# A nanobody against a Chloroflexota nucleotidyltransferase domain

An aromatic ring marked the site: a phenylalanine on a late strand of the target, a nucleotidyltransferase domain-containing protein from Chloroflexota. The surrounding surface took in part of the N-terminal helix and the C-terminal tail. The binder was a nanobody of 114 residues.

Target sequence: MSTEQGRSQRLQAIVETIVQVARPERVILFGSRAKGTARGESDYDFLVVVRGIRNGREVSRRIYRALLDRKVGAAVDVVVVDAGTLEQHRESPFYIYRQALQEGRVFYDHGRV

Starting nanobody: QVQLVESGGGLVQAGGSLRLSCAASGSSISVFNVGWYRQAPGKQRELVAAILGLVTIKYADSVKGRFTLSRDNAKNTVYLQMNSLKPEDTAVYYCNVRFDRDYWGQGTQVTVSS

The predicted pose of the binder on its target:
């Protein structure tokens, strides 16, 4: 199995796990992995957009637990945000949302056909 | 590497039925958006039916009530049951999975004669 196939399978497992746990509207990869500047063991950074959540930390905790159980073998950071909160702050320089929306790669979009 | 193989196309008379299959390898299709598109000669590729994520299914208006999309996660396969076929359904049908990019099958020809 090539290194590229192994990375693709790992990324797929991460996104599958996030979708199963959080049932999100969108999952967006951002940071160095999305920009193509990642080296080796860089973290996978995801923005996970969910509708109608009150406690993003609880959703994040469940995602991390599921990723650990699946043994994906990579460092994964997730930021879980309510869809309304994301829209409210999407242009703010004080949140990572702008960076994720501008530079990110969408790996899951519930509404896209 | 994700690969999609369509099957089940062919020649059928109007009013007939066909079942298309799309077998995926190199990736699970259990949570990703998957579906069927079609392209008739001289026309743009258009959506036929898609499963969005885990459970939501969307159909083009022109096929609602006649076509049924389903997914068998154990077989990693998506099916399109096409009933009450019309000559207007004649096209090459393509399977699609959306992940880090769009993955497409080779297409399977469906020809509906009057």
């Amino acid at each position: 199995m090539s290194t590229e196939q192994g990375r693709s399978q790992r990324l797929q497992a991460i996104v599958e796990t996030i979708v199963q746990v959080a049932r999100p509207e969108r999952v967006i990869l951002f940071g160095s992995r999305a920009k193509g500047t990642a080296r080796g063991e860089s973290d996978y950074d995801f923005l996970v957009v969910v509708r109608g959540i009150r406690n993003g930390r609880e959703v994040s905790r469940r995602i991390y637990r599921a990723l650990l159980d699946r043994k994906v073998g990579a460092a994964v950071d997730v930021v879980v945000v309510d869809a309304g909160t994301l829209e409210q702050h999407r242009e703010s320089p004080f949140y990572i949302y702008r960076q994720a929306l501008q530079e990110g790669r969408v790996f899951y979009d519930h509404g896209r056909v | 590497q994700v690969q999609l193989v369509e099957s089940g196309g062919g020649l059928v008379q109007a009013g007939g039925s066909l079942r298309l299959s799309c077998a995926a390898s190199g990736s699970s299709i259990s949570v990703f958006n998957v579906g069927w598109y079609r392209q008739a000669p001289g026309k743009q590729r258009e959506l036929v039916a898609a499963i969005l994520g885990l459970v939501t299914i969307k159909y083009a208006d022109s096929v609602k009530g006649r076509f049924t999309l389903s997914r068998d996660n154990a077989k990693n396969t998506v099916y399109l049951q096409m009933n009450s076929l019309k000559p207007e359904d004649t096209a090459v049908y393509y399977c699609n999975v959306r992940f880090d990019r769009d993955y497409w099958g080779q297409g399977t020809q469906v020809t509906v004669s009057s």

All structures and outcomes here were computed, with each effect judged from a predicted interface and none measured. Residues are numbered sequentially along each chain, without an antibody numbering scheme.

In the starting model, the nanobody's CDR1 lay along the helix, CDR2 reached the target's Arg23, and CDR3 covered the ring, Phe107. Each trial mutated the incumbent, the best design so far, and was compared with it.

## Trial 1: G26H

G26H in CDR1 gave a poorer predicted binder. Gly26 had only grazed the target's Gln12, and the histidine variant could not be docked with confidence. The position may have needed glycine's small size or backbone freedom.

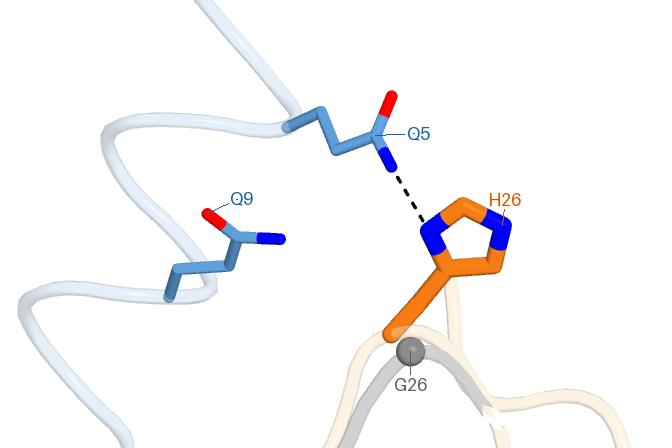
G26H near target Gln5 and Gln9, with the old side chain in gray, the new one in orange and target residues in blue. Throughout, dashed lines are the polar contacts of just the one model drawn; the text counts only contacts that most of the models share.

## Trial 2: G53D

With G53D in CDR2, the nanobody became a far poorer predicted binder. Gly53 had brushed the target's Tyr108, and no reliable pose survived the change. A carboxylate may have been hard to fit here, near the target's acidic Glu25 and Asp109.

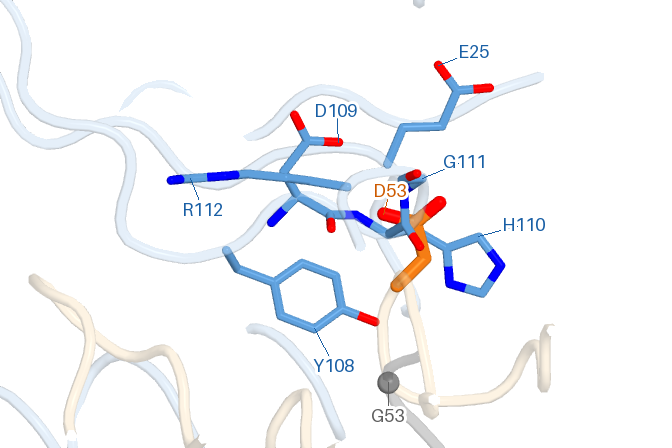
G53D laid onto the earlier pose, with target Glu25 and Tyr108 through Arg112.

## Trial 3: S30Q

S30Q in CDR1 produced a far poorer predicted binder. Ser30 had lightly touched Glu16 and Gln20 on the target helix. Glutamine can also form hydrogen bonds, but its length may have crowded the helix; the model was too uncertain to tell.

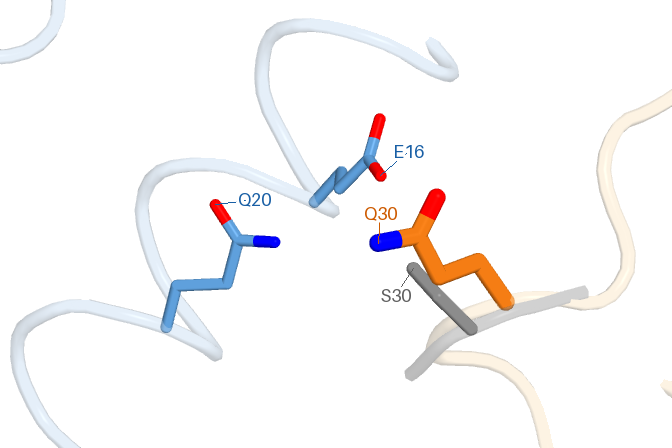
S30Q beside target Glu16 and Gln20.

## Trial 4: S28K/D102A

The pair S28K/D102A made a better predicted binder and became the incumbent. In CDR1, Ser28 had hydrogen-bonded to the target's Glu16 and, through its backbone, to Gln12; lysine merely grazed Gln12. In CDR3, alanine gave up Asp102's salt bridge to the target's Arg112 and made no lasting contact.

Packing on the target's terminal Val113 shifted from the binder's Leu52 to Tyr37 and Ala50. The lost polar contacts did not explain the gain, although both mutations made the binder more positive, which might have suited the acidic groups at the site.

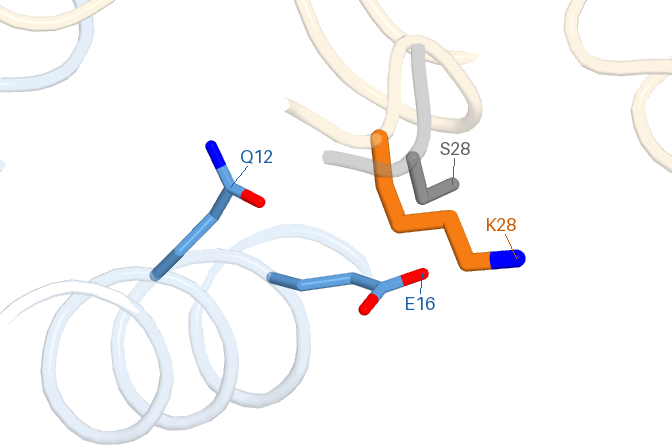
S28K with target Gln12 and Glu16.

## Trial 5: F99D

F99D in CDR3 left a far poorer predicted binder, with no trustworthy pose. Phe99 had packed against the target's Gln12, Val15 and Phe107, spanning helix and strand. Aspartate probably failed both by removing the ring and by placing a charge on a largely nonpolar patch.

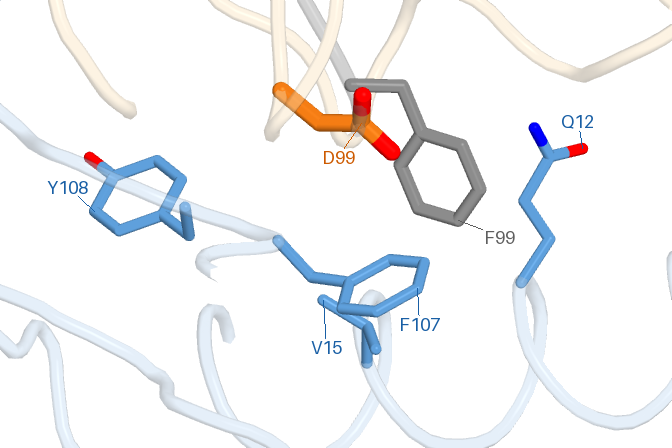
F99D laid onto the earlier pose, with target Gln12, Val15, Phe107 and Tyr108.

## Trial 6: A102D

Reverting A102D alone yielded a far poorer predicted binder that could not be placed confidently. Ala102 had held no steady contact with the target, so contacts offered no explanation. The reversal did show that Lys28 alone could not sustain the earlier gain.

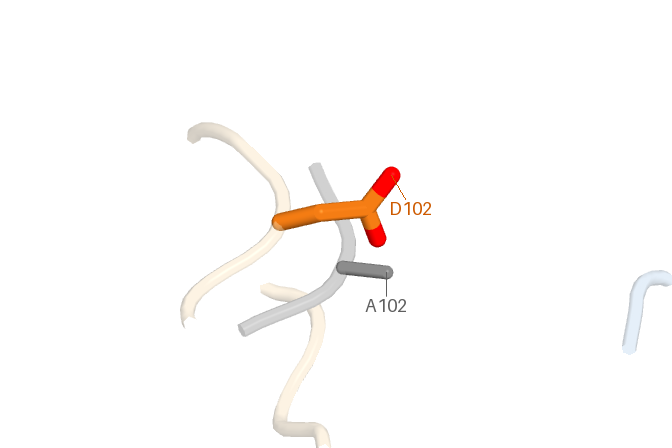
A102D, with no target residue close enough to be drawn.

## Trial 7: K28S

The other reversion, K28S, gave a far poorer predicted binder. Lys28 had scarcely met the target's Gln12, yet restoring serine left the pose uncertain. Taken with the previous trial, this suggested that Lys28 and Ala102 worked as a pair.

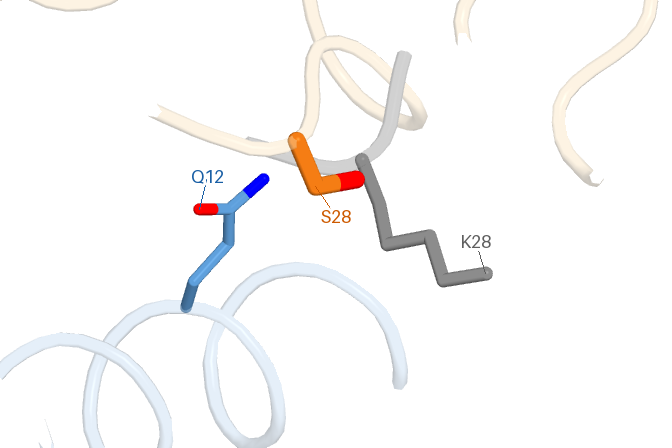
K28S beside target Gln12.

## Trial 8: D100E/A102D

Combining D100E/A102D in CDR3 resulted in a poorer predicted binder. Glu100 kept Asp100's packing on the target's Phe107 but lost its salt bridge to Arg105, while Asp102 regained the bridge to Arg112. On the target's Val113, the binder's Leu47 and Leu52 replaced Ala50 and Arg98.

The setback was milder than with A102D alone, so Glu100 may have partly compensated. Restoring a salt bridge was not enough to match the incumbent.

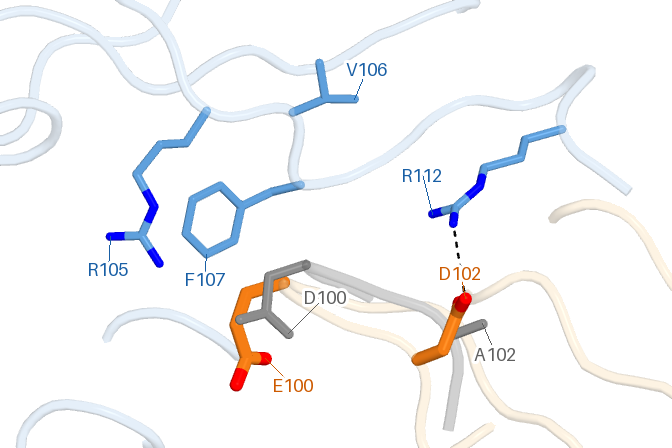
D100E/A102D with target Arg105, Val106, Phe107 and Arg112.

## Trial 9: K28S/D100E

K28S/D100E was a far poorer predicted binder. The incumbent's Lys28 had skimmed the target's Gln12, and Asp100 had engaged Arg105 and Phe107, but the variant had no dependable pose. K28S alone had done similar harm, so the loss could not be pinned on Glu100.

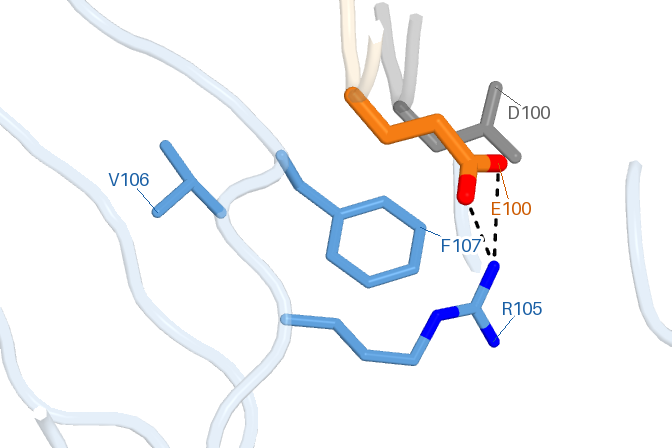
D100E with target Arg105, Val106 and Phe107.

## Trial 10: N33M

A far poorer predicted binder came from N33M in CDR1. Asn33 had hydrogen-bonded to the backbone of the target's Asp109, His110 and Arg112 and packed on Val113. Methionine lacks the amide that can both donate and accept such bonds, which probably explained why no confident pose emerged.

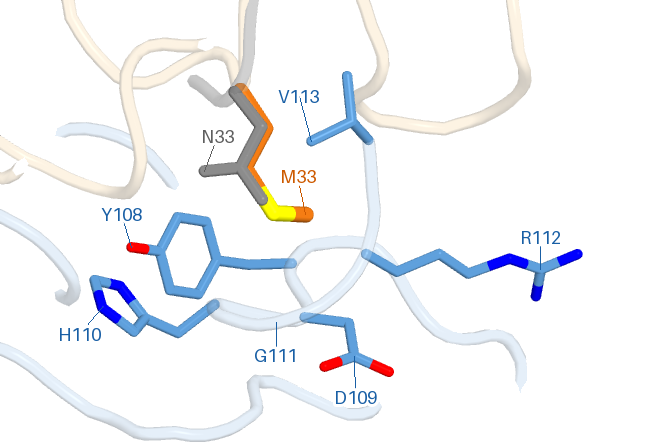
N33M laid onto the earlier pose, with target Tyr108 through Val113.

## Trial 11: V55D

V55D in CDR2 created a better predicted binder, the new incumbent. Val55 had made no steady contact, whereas aspartate formed a salt bridge with the target's Arg23. The gain plausibly came from giving this loop arginine a charged partner at a previously idle position.

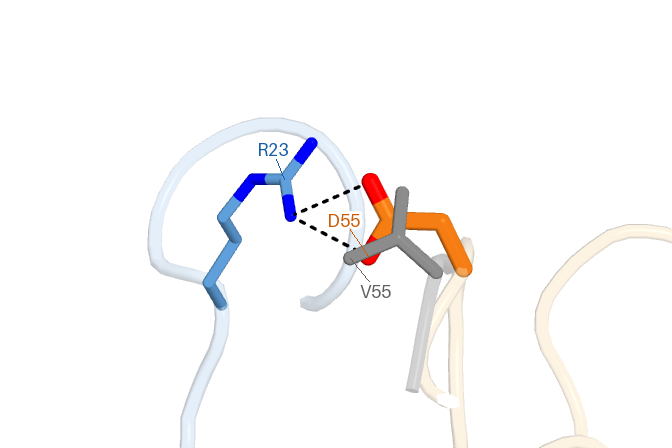
V55D with target Arg23.

## Trial 12: S27M

With S27M in CDR1, the design was a better predicted binder and took over as incumbent. Ser27 had hydrogen-bonded to the target's Gln12, which methionine only brushed. That exchange did not account for the gain, although the loop may have settled differently: the backbone of neighboring Gly26 now hydrogen-bonded to Gln12.

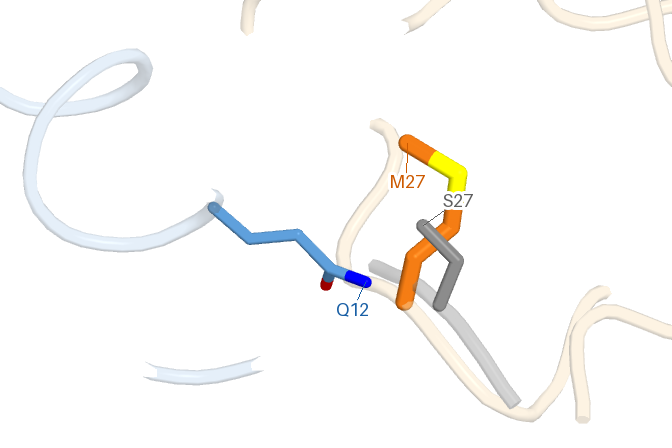
S27M beside target Gln12.

## Trial 13: G26P/N33D

The CDR1 pair G26P/N33D proved a far poorer predicted binder, without a credible pose. Gly26 had bonded to the target's Gln12, and Asn33 to the tail backbone. Proline restricts the chain and lacks a backbone NH, while aspartate replaces a hydrogen-bond donor with a negative charge. Either could have been responsible.

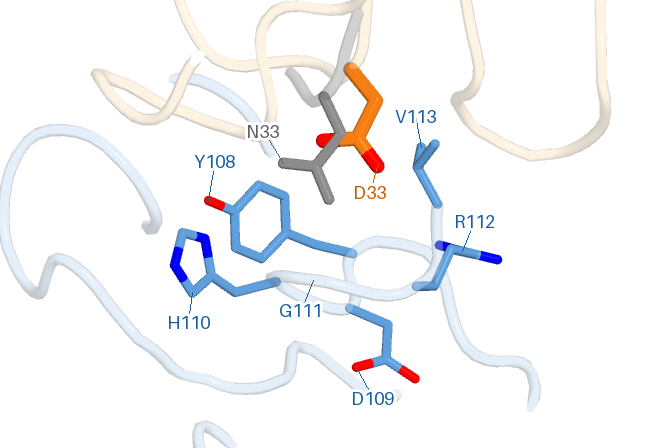
N33D with target Tyr108 through Val113.

## Trial 14: D55I

D55I in CDR2 made the nanobody a poorer predicted binder. The salt bridge to the target's Arg23 disappeared, and isoleucine, like the original valine, found no lasting contact. This supported the inference that the charge was what counted here.

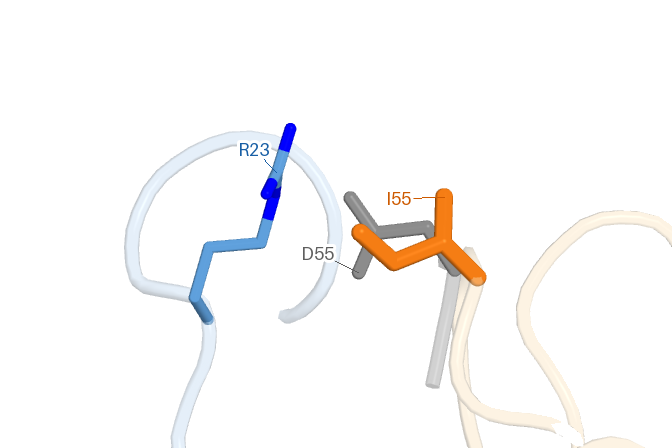
D55I with target Arg23.

## Trial 15: L52F/R98L

Together, L52F/R98L gave a poorer predicted binder. In CDR2, Leu52 had grazed the target's Tyr108, His110 and Val113; phenylalanine packed along His110 through Val113. In CDR3, Leu98 kept Arg98's packing on the target's Arg112 and Val113 while removing a like-charge pairing with Arg112.

However, Val113 lost its backbone hydrogen bond with the binder's framework Tyr37 and its packing with Ala50. These losses may have outweighed the new packing, though neither mutation was tested alone.

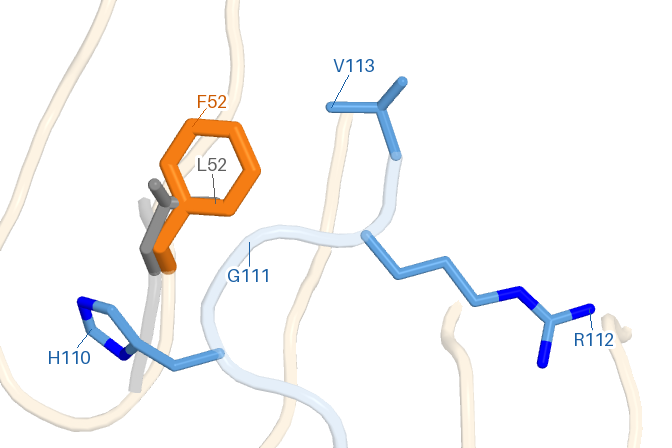
L52F with target His110, Gly111, Arg112 and Val113.

## Trial 16: M27K/T56L

M27K/T56L turned out a far poorer predicted binder. In CDR1, Lys27 packed on the target's Gln12, which methionine had only brushed; in CDR2, Leu56 grazed the target's His110 as threonine had. The binder's Lys28 gained a backbone hydrogen bond to Gln12 and Phe32 packed on it, but Gly26 lost its bond there and Leu54 left the target's Gln20. These shifts did not clearly explain so large a loss or single out either mutation.

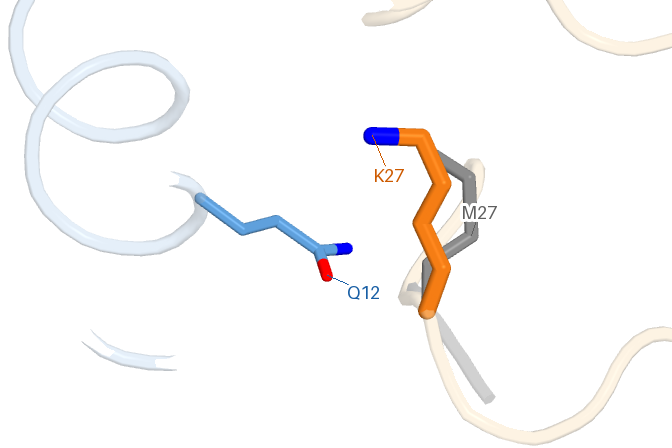
M27K beside target Gln12.

## The resulting design

The best design was the incumbent from trial 12, carrying S27M/S28K/V55D/D102A. It was a far better predicted binder than the start, with a confidently modelled interface.

Final nanobody: QVQLVESGGGLVQAGGSLRLSCAASGMKISVFNVGWYRQAPGKQRELVAAILGLDTIKYADSVKGRFTLSRDNAKNTVYLQMNSLKPEDTAVYYCNVRFDRAYWGQGTQVTVSS

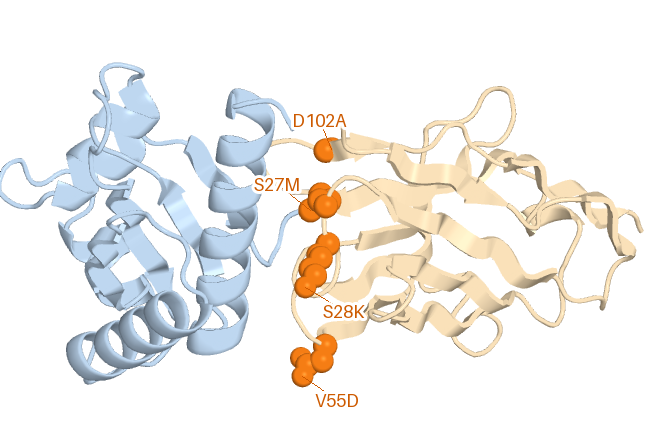
The final complex, with the target in pale blue, the binder in pale orange and the side chains that differ from the start as orange spheres.

## What the target wanted

The predictions favored an aromatic ring at binder position 99, over the target's Leu11, Gln12, Val15 and Phe107, with Asp100 also packing on Phe107. They favored an amide at position 33 for the tail backbone and a carboxylate at 55 for the target's Arg23. The binder's Val31 and Phe32 covered the helix, while Tyr37, Ala50 and Arg98 held the target's terminal Val113.

Small residues were preferred where tested: glycine at binder positions 26 and 53, and serine at 30, which finally hydrogen-bonded to the target's Glu16. Met27 and the Lys28/Ala102 pair were favored despite little direct contact, and although Lys28 lay near the target's like-charged Arg70.

The changes to avoid were larger side chains at those small positions, aspartate at 99, loss of the amide at 33, a nonpolar residue at 55, and reversal of either half of the 28/102 pair. Added packing or a restored salt bridge did not by itself signal a better predicted binder.